Biochemist: The residue that catches my eye is a histidine, the first in the target's HExxH motif, a pattern familiar from zinc sites. The target is an IrrE N-terminal-like domain-containing protein from Haladaptatus, possibly just one domain of it, and the design is a 64-residue minibinder.

Target: MSQVPNPTGTEITASGVEHLSWIQRAKETGQDRARNIRDKHGTNDPFQIALEGDIEINRDTWDGFDSVQLLGTYSDDVITLYEAQIDRVADTADIDRIVLREAVCSHELAHYLLEQNPPEWRDQYSPIERVLRWLPLRRTSRPSRRSLEECAAHSFATTLVPESVVSFAQQSQ

Starting binder: EEELEEDLIEEILGDDETIVFFGNMVLFIQYTDDMEDILESLPDDIAEVVKIAYEAYKKRKKKK

Computed backbone of the complex, before any changes:
């Protein structure tokens, strides 16, 4: 089953074909970026990749909120891991701490790398398309930039640390 | 498929517990009856993500 939204079991229209093409480009970007960064550093460990790339990882001890734990963020070129909250969630949800940390780190690393070297599809909204999107009678078949970025980040993480992401995502229910 | 948010990736860990991957954040959320109060206590950027995840959670509960 493909990672794109229902590419094989779903009715396909002209708009649906273009939509799937954009999703596939984002997915391929994530895969290519993960393979390239792995090959460049000789490892698939996102922490080692960050270290060797001089990507700042801040390890913060803030213990968050009662019902909402913030496990990781990316802001201002810094990846932040909230280690106390990660430990607490690993204990609460009975998740292997290493698996959880790798999933969090690889996800933030993906967003960092995509922001540092934006893919061409991020900026392919032409001036005309940006204007046409304001017209109430015009529809675009292009997924949102955020959707494409998240698809690429997911594809990056599943390519870089497949065992960690697979183990973590063992059930969607 | 269907009602899934394309820019939101969720790992459902239990009936009322999820890990949410959204943009530049990774959150763990334990849903309670007090979610509206919890949302008011959160910084705006975190609250925005939690609200999106909470709407998805409510849709899942309606289907079950």
């Amino acid at each position: 089953m493909s990672q794109v939204p229902n590419p094989t079991g779903t009715e396909i229209t002209a708009s649906g074909v273009e939509h799937l093409s954009w999703i596939q480009r984002a997915k391929e970007t994530g895969q290519d970026r993960a393979r390239n960064i792995r090959d460049k550093h000789g490892t698939n460990d996102p922490f080692q990749i960050a270290l060797e790339g001089d990507i700042e990882i801040n390890r913060d001890t803030w213990d968050g909120f009662d019902s909402v734990q913030l496990l990781g963020t990316y802001s201002d070129d810094v990846i932040t891991l909230y280690e106390a909250q990660i430990d607490r969630v690993a204990d609460t949800a009975d998740i292997d701490r290493i698996v959880l940390r790798e999933a969090v780190c690889s996800h933030e690393l993906a967003h960092y790398l995509l922001e540092q070297n934006p893919p061409e599809w991020r900026d392919q909204y032409s001036p005309i398309e940006r204007v046409l999107r304001w017209l109430p009678l015009r529809r675009t078949s292009r997924p949102s930039r955020r959707s494409l970025e998240e698809c690429a980040a997911h594809s990056f993480a599943t390519t870089l640390v497949p065992e960690s992401v697979v183990s973590f995502a063992q059930q969607s229910q | 498929e269907e009602e899934l948010e394309e820019d939101l990736i969720e790992e459902i860990l239990g009936d009322d517990e999820t890990i949410v991957f959204f943009g530049n954040m990774v959150l763990f959320i334990q849903y309670t009856d007090d979610m509206e109060d919890i949302l008011e206590s959160l910084p705006d950027d975190i609250a925005e993500v939690v609200k999106i995840a909470y709407e998805a959670y409510k849709k899942r509960k309606k289907k079950k």

How do they meet?

Structural biologist: Every structure and binding effect here is computed, and nothing is measured. That histidine, H107, lies against the binder's F21 and V26. The binder's third strand pairs with the target strand around Q69 to G72, while its first strand rests on the target's E150, H154 and F168. This design is our initial template, the running best against which a trial is compared.

Biochemist: The first trial is F21Y, in the binder's second strand, where the phenylalanine packs against the target's H107 and F168. What happens?

Structural biologist: Predicted binding is improved, and this becomes the template. Y21 keeps H107 and trades F168 for H154, while the hydrogen bond to the target's H111 passes from the binder's G23 to N24. A ring with a polar tip probably suits a spot between histidines.

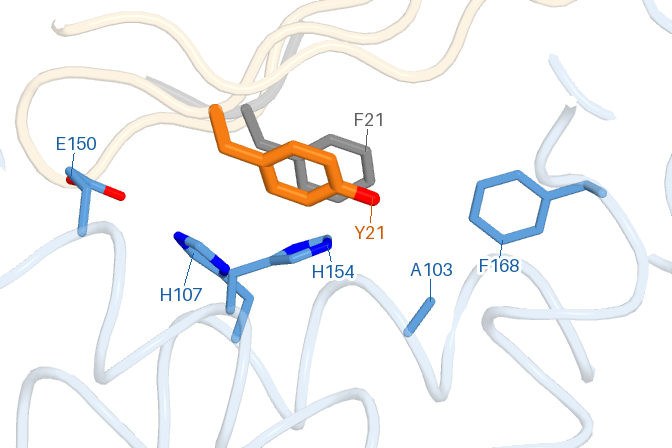
F21Y with the target's H107, H154 and F168; in close-ups the old side chain is gray, the new one orange and the target blue. Each close-up shows one of several predicted models, with close polar atoms joined by dashes; a bond that most other predictions lack is treated as absent in the text.

Biochemist: What about V26I with I38V? In the binder's third strand, V26 makes backbone hydrogen bonds to the target's L71 and G72 and touches L71, V104 and H107. I38, in the first helix, only grazes the target's S67 and V68.

Structural biologist: Computed binding stays about level, so the template stands. I26 retains those contacts and also reaches the target's E108, and V38 remains peripheral.

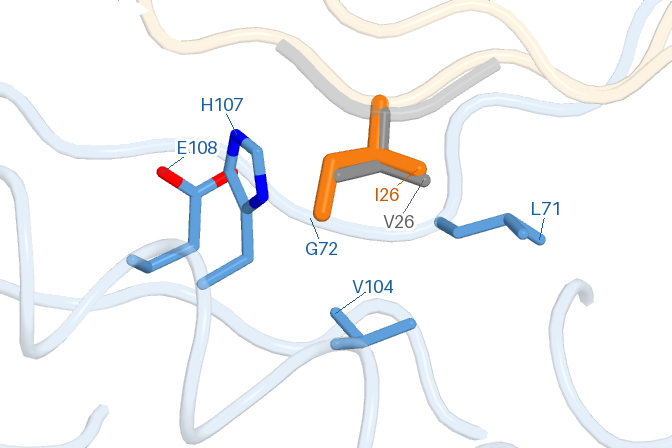
V26I among the target's L71, G72, V104, H107 and E108.

Biochemist: And V26I alone, from that same seat against the target's L71, V104 and H107?

Structural biologist: Predicted binding is again essentially unchanged, and V26 stays. The extra methyl group seems to fit, but meeting the polar E108 of the target may offer it little.

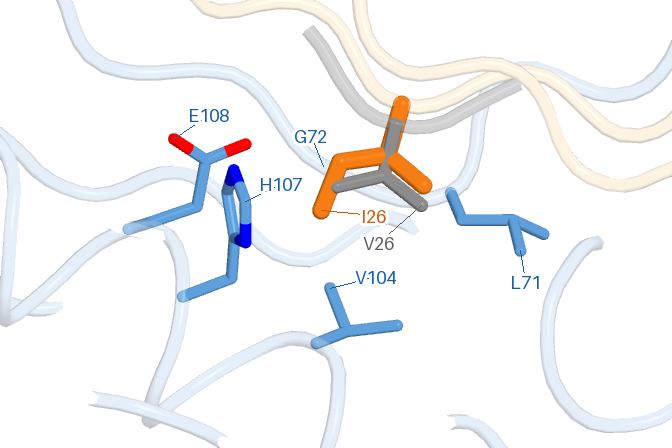
V26I beside the target's L71, V104, H107 and E108.

Biochemist: Next come N24G and K63A. The binder's loop residue N24 packs on the target's Y74 and H111 and hydrogen-bonds to both, and to E150. K63, in the second helix, has no lasting contact.

Structural biologist: This is expected to be a much weaker binder and is dropped. The pose shifts, G24 merely brushes the target's V104, and the binder's I9 leaves E150 and H154. A63 stays clear. I suspect the loss of the asparagine's network, though the substitutions are not separated.

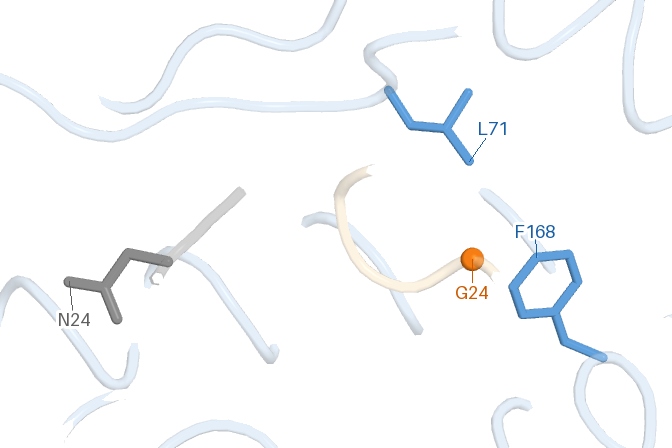
N24G, with the old binder laid onto the new pose, and the target's L71 and F168.

Biochemist: How do L27I and F28W fare in the binder's third strand? L27 rests on the target's L70. F28 pairs its backbone with Q69 and packs against Q69, L71, V89 and T92.

Structural biologist: The predicted effect is positive, and both join Y21 in the template. I27 still meets L70. W28 keeps its partners except L71 and adds S67. Elsewhere, the binder's I9 gains the target's C151, and its I46 gains the target's W62. Isoleucine favors strands, and the larger ring may cover this surface better, but neither can be credited alone.

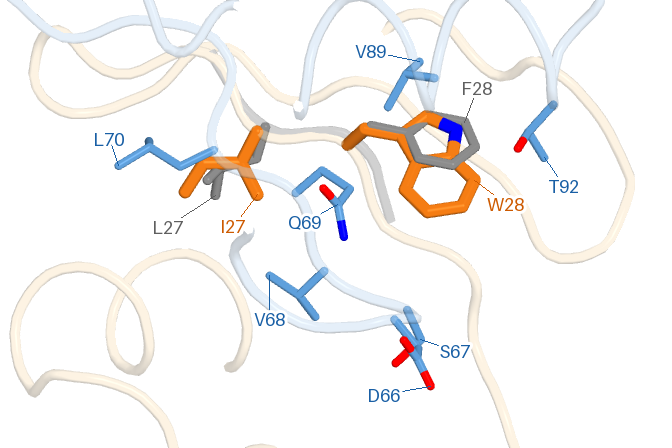
L27I and F28W with the target's S67, Q69, L70, V89 and T92.

Biochemist: Now Q30K with I38V. The binder's Q30 touches the target's S67 and bonds to its backbone, and I38 skims S67 and V68.

Structural biologist: No real change in affinity is predicted, so neither is kept. K30 and V38 reproduce the old contacts. A bond between backbones can plausibly survive a swap of one long polar side chain for another.

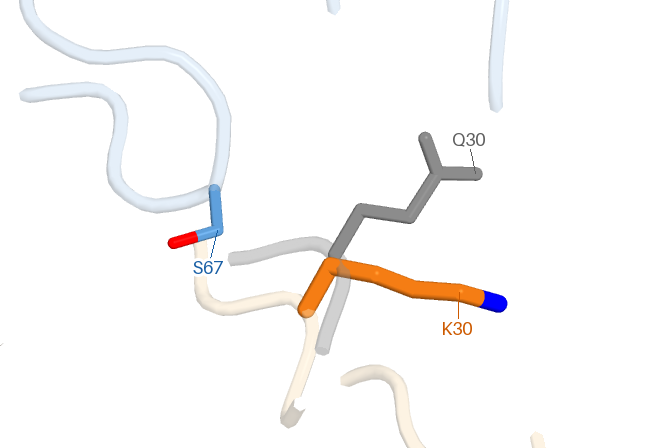
Q30K next to the target's S67.

Biochemist: S41, in the binder's first helix, is just within reach of the target's F65. What does S41V do?

Structural biologist: It leaves computed binding about where it was, and the template holds. V41 does pack against F65, but a contact at the rim apparently adds little.

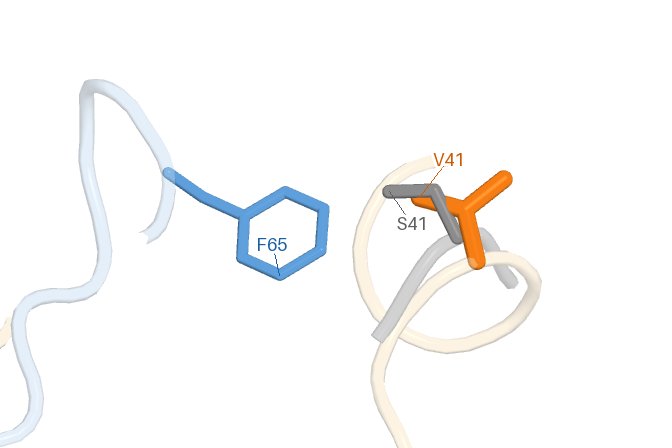
S41V facing the target's F65.

Biochemist: Take I9V and L13D, both in the binder's first strand. I9 lies on the target's E150, C151 and H154, and L13 hardly reaches A93.

Structural biologist: Computed binding goes down, and the pair is discarded. V9 retains only H154, and D13 has no stable partner. Valine may be too short for this helix face, though aspartate, a poor strand former, could share the blame.

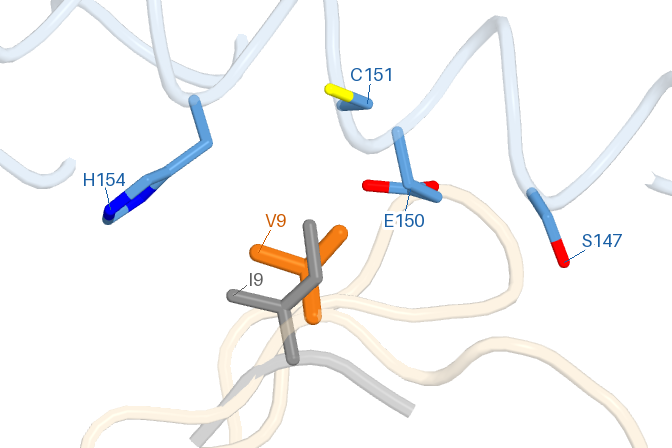
I9V against the target's E150, C151 and H154.

Biochemist: And L4V, in a loop near the binder's start that makes no consistent contact?

Structural biologist: The predicted effect is neutral, and L4 is retained. V4 finds no steady partner either, which probably explains the indifference.

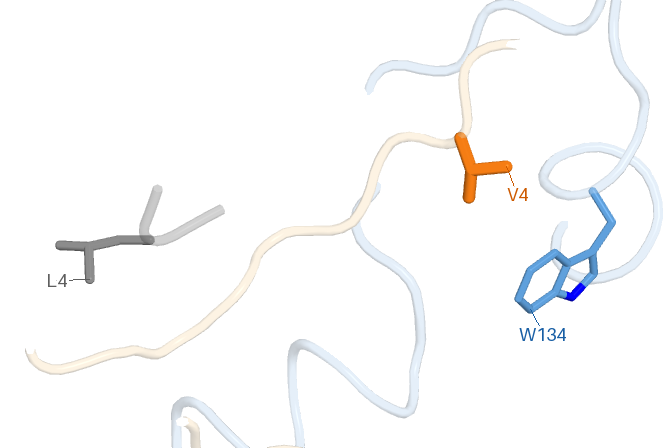
L4V, with the old binder laid onto the new pose, and the target's W134.

Biochemist: What of I9L with S41Q? Again the binder's I9 starts on the target's E150, C151 and H154, and S41 at the edge of F65.

Structural biologist: Together they are expected to reduce affinity sharply, so the template stays. L9 has no steady contact at all. Q41 packs on F65, but the binder's P43 comes off it. Since both valine and leucine lose contacts at position 9, isoleucine's shape may matter, although neither is tried alone.

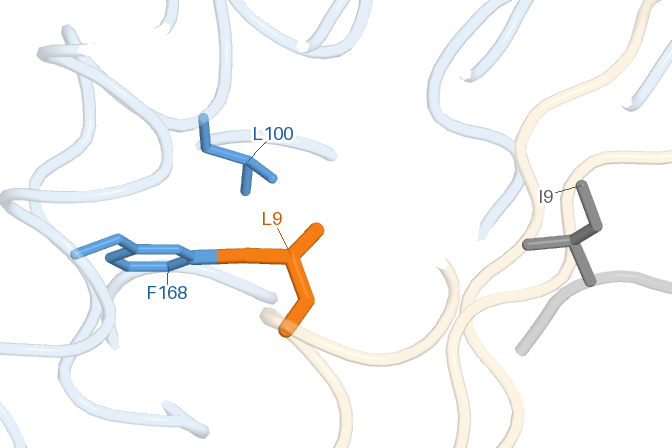
I9L, with the old binder laid onto the new pose, and the target's L100 and F168.

Biochemist: The binder's I46, in its second helix, leans on the target's W62. How does I46K come out?

Structural biologist: Predicted binding is greatly reduced, and the lysine is rejected. K46 still touches W62, but the pose moves, and the binder's L42, P43 and E11 lose the target's V68, F65 and F168, respectively. A charge probably disrupts the hydrophobic cluster around this target loop.

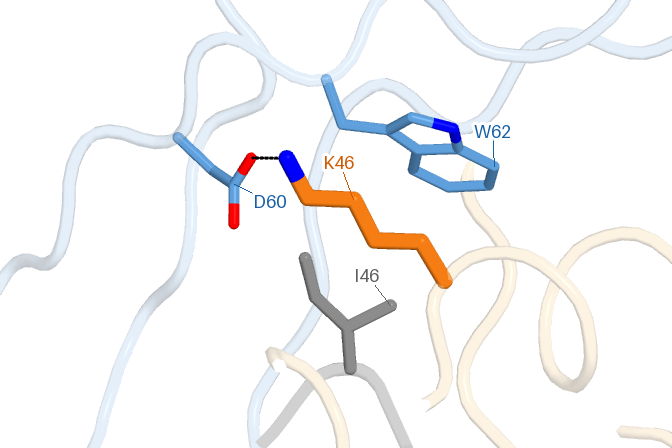
I46K, with the old binder laid onto the new pose, and the target's D60 and W62.

Biochemist: Then I19K with S41R. In the template, the binder's second-strand I19 only brushes the target's L100, as S41 does F65.

Structural biologist: The predicted effect is strongly negative, and neither is carried forward. The binder shifts, K19 grazes the target's L71, R41 has no lasting contact, and the binder's E11 loses F168. Both put positive charge near hydrophobic target residues, so either could be responsible.

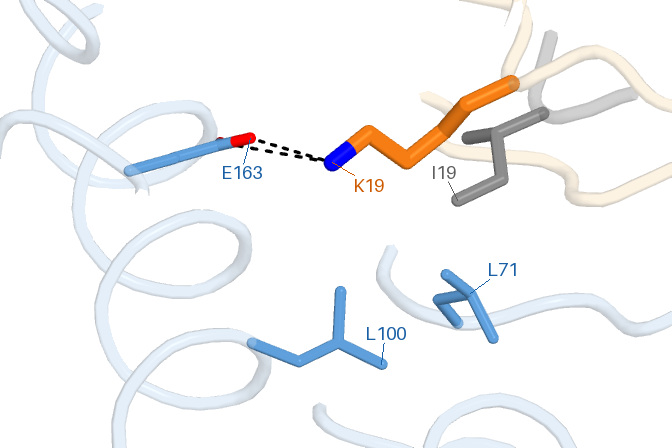
I19K with the target's L71, L100 and E163.

Biochemist: What does N24I do to the binder's loop, where asparagine engages the target's Y74, H111 and E150?

Structural biologist: Computed binding falls steeply, and N24 stays. No reliable pose emerges, so I can't describe new contacts. Isoleucine, like glycine, lacks the amide that bonds to H111, and its branching may also strain the turn. This substitution comes alone, which strengthens the case for asparagine.

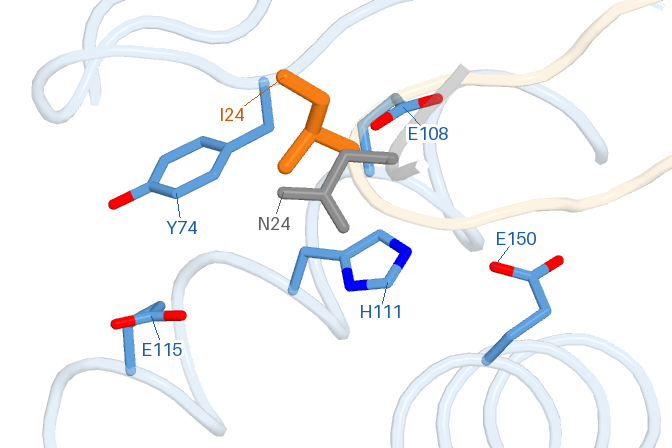
N24I with the target's Y74, H111 and E150.

Biochemist: Consider D7H and V26H. The binder's loop residue D7 now scarcely meets the target's S147, while V26 sits against L71, V104 and H107.

Structural biologist: We expect a far weaker binder, so the template is unchanged. The binder's H7 touches the target's P143 and makes a backbone hydrogen bond to S147, and its L4 and E5 also gain contacts. H26 keeps the strand pairing but loses the target's H107. A polar ring may fit poorly where valine and isoleucine both sit well, though D7H could contribute.

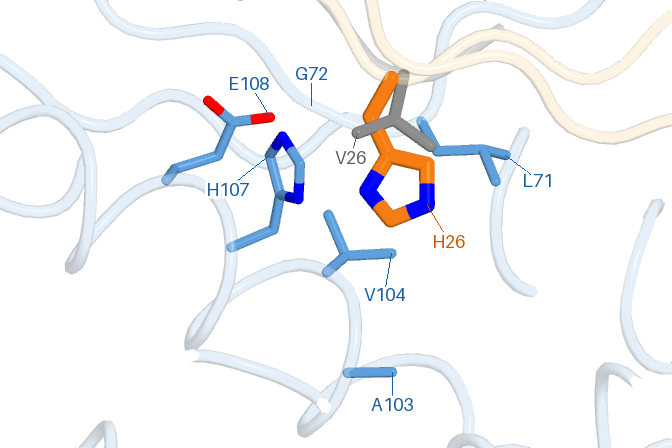
V26H among the target's L71, G72, V104 and H107.

Biochemist: What about E10D? That glutamate, in the binder's first strand, has no regular target partner.

Structural biologist: Predicted binding drops a long way, and E10 is kept. D10 has no partner either, but the binder's I9 loses the target's C151, and I46 loses W62. The contacts don't really explain so large an effect. Perhaps aspartate unsettles the strand that positions I9.

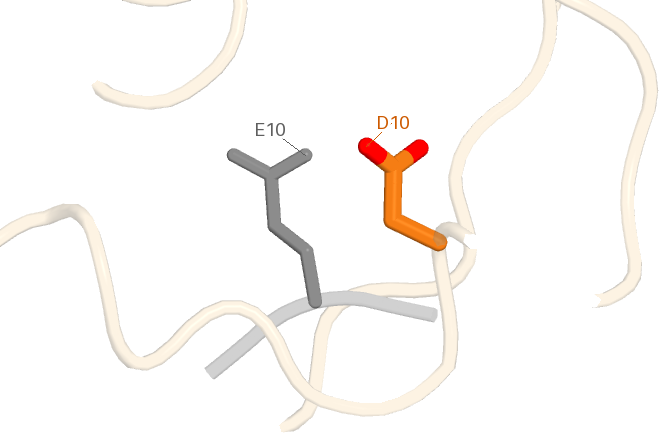
E10D, with the old binder laid onto the new pose and no target residue close enough to draw.

Biochemist: And I29L, in the binder's third strand, where isoleucine makes only glancing contact with the target's S67?

Structural biologist: It is expected to reduce affinity and is not adopted. L29 packs on the target's V68, and the binder's T32, M35 and I38 gain contacts nearby. Yet its I9, E11 and L42 lose the target's C151, F168 and V68, respectively. Leucine may tighten one edge at the expense of the overall fit.

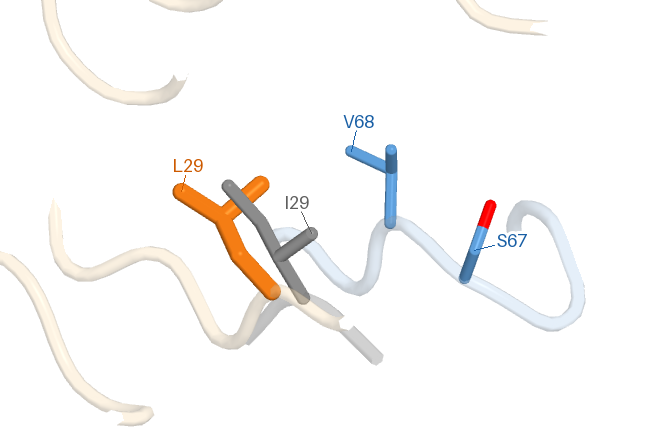
I29L beside the target's S67 and V68.

Biochemist: Which design comes out best overall?

Structural biologist: The one carrying F21Y, L27I and F28W. It is expected to be a much stronger binder than the start, and its interface is confidently modelled.

Final binder: EEELEEDLIEEILGDDETIVYFGNMVIWIQYTDDMEDILESLPDDIAEVVKIAYEAYKKRKKKK

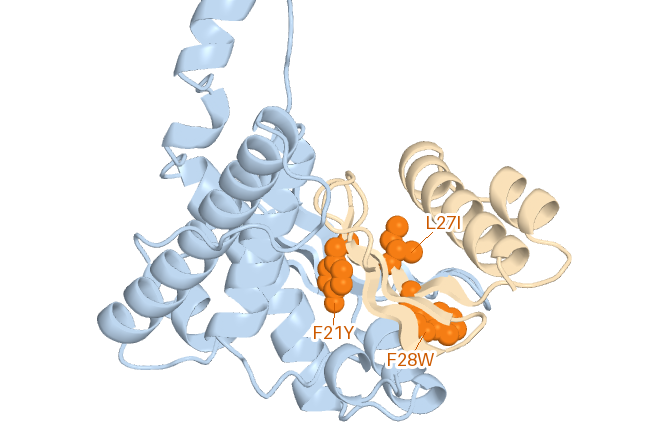
The final complex, with the target pale blue, the binder pale orange and the side chains that differ from the start as orange spheres.

Biochemist: So what does this target want from a binder?

Structural biologist: The predictions favor a strand that pairs with the target from S67 to G72, continued by the binder's N24 bonding to Y74, H111 and E150. Along that strand, they favor valine or isoleucine at 26 against the target's L71, V104 and H107, and I27 together with W28 over L70, V89 and T92. On one flank, they favor Y21 between the target's H107 and H154, and I9 on E150, C151 and H154. On the other, the binder's hydrophobic L42, P43, I46 and V50 cover the target's W62, F65 and V68.

Binder positions 4, 30 and 38 tolerate the substitutions tried, as does 41 with valine. The predictions argue against replacing N24 or putting lysine at 46 and, less firmly, against altering I9, histidine at 26 and positive charge at 19 or 41. They also favor keeping E10 and I29, where even conservative swaps lower computed binding.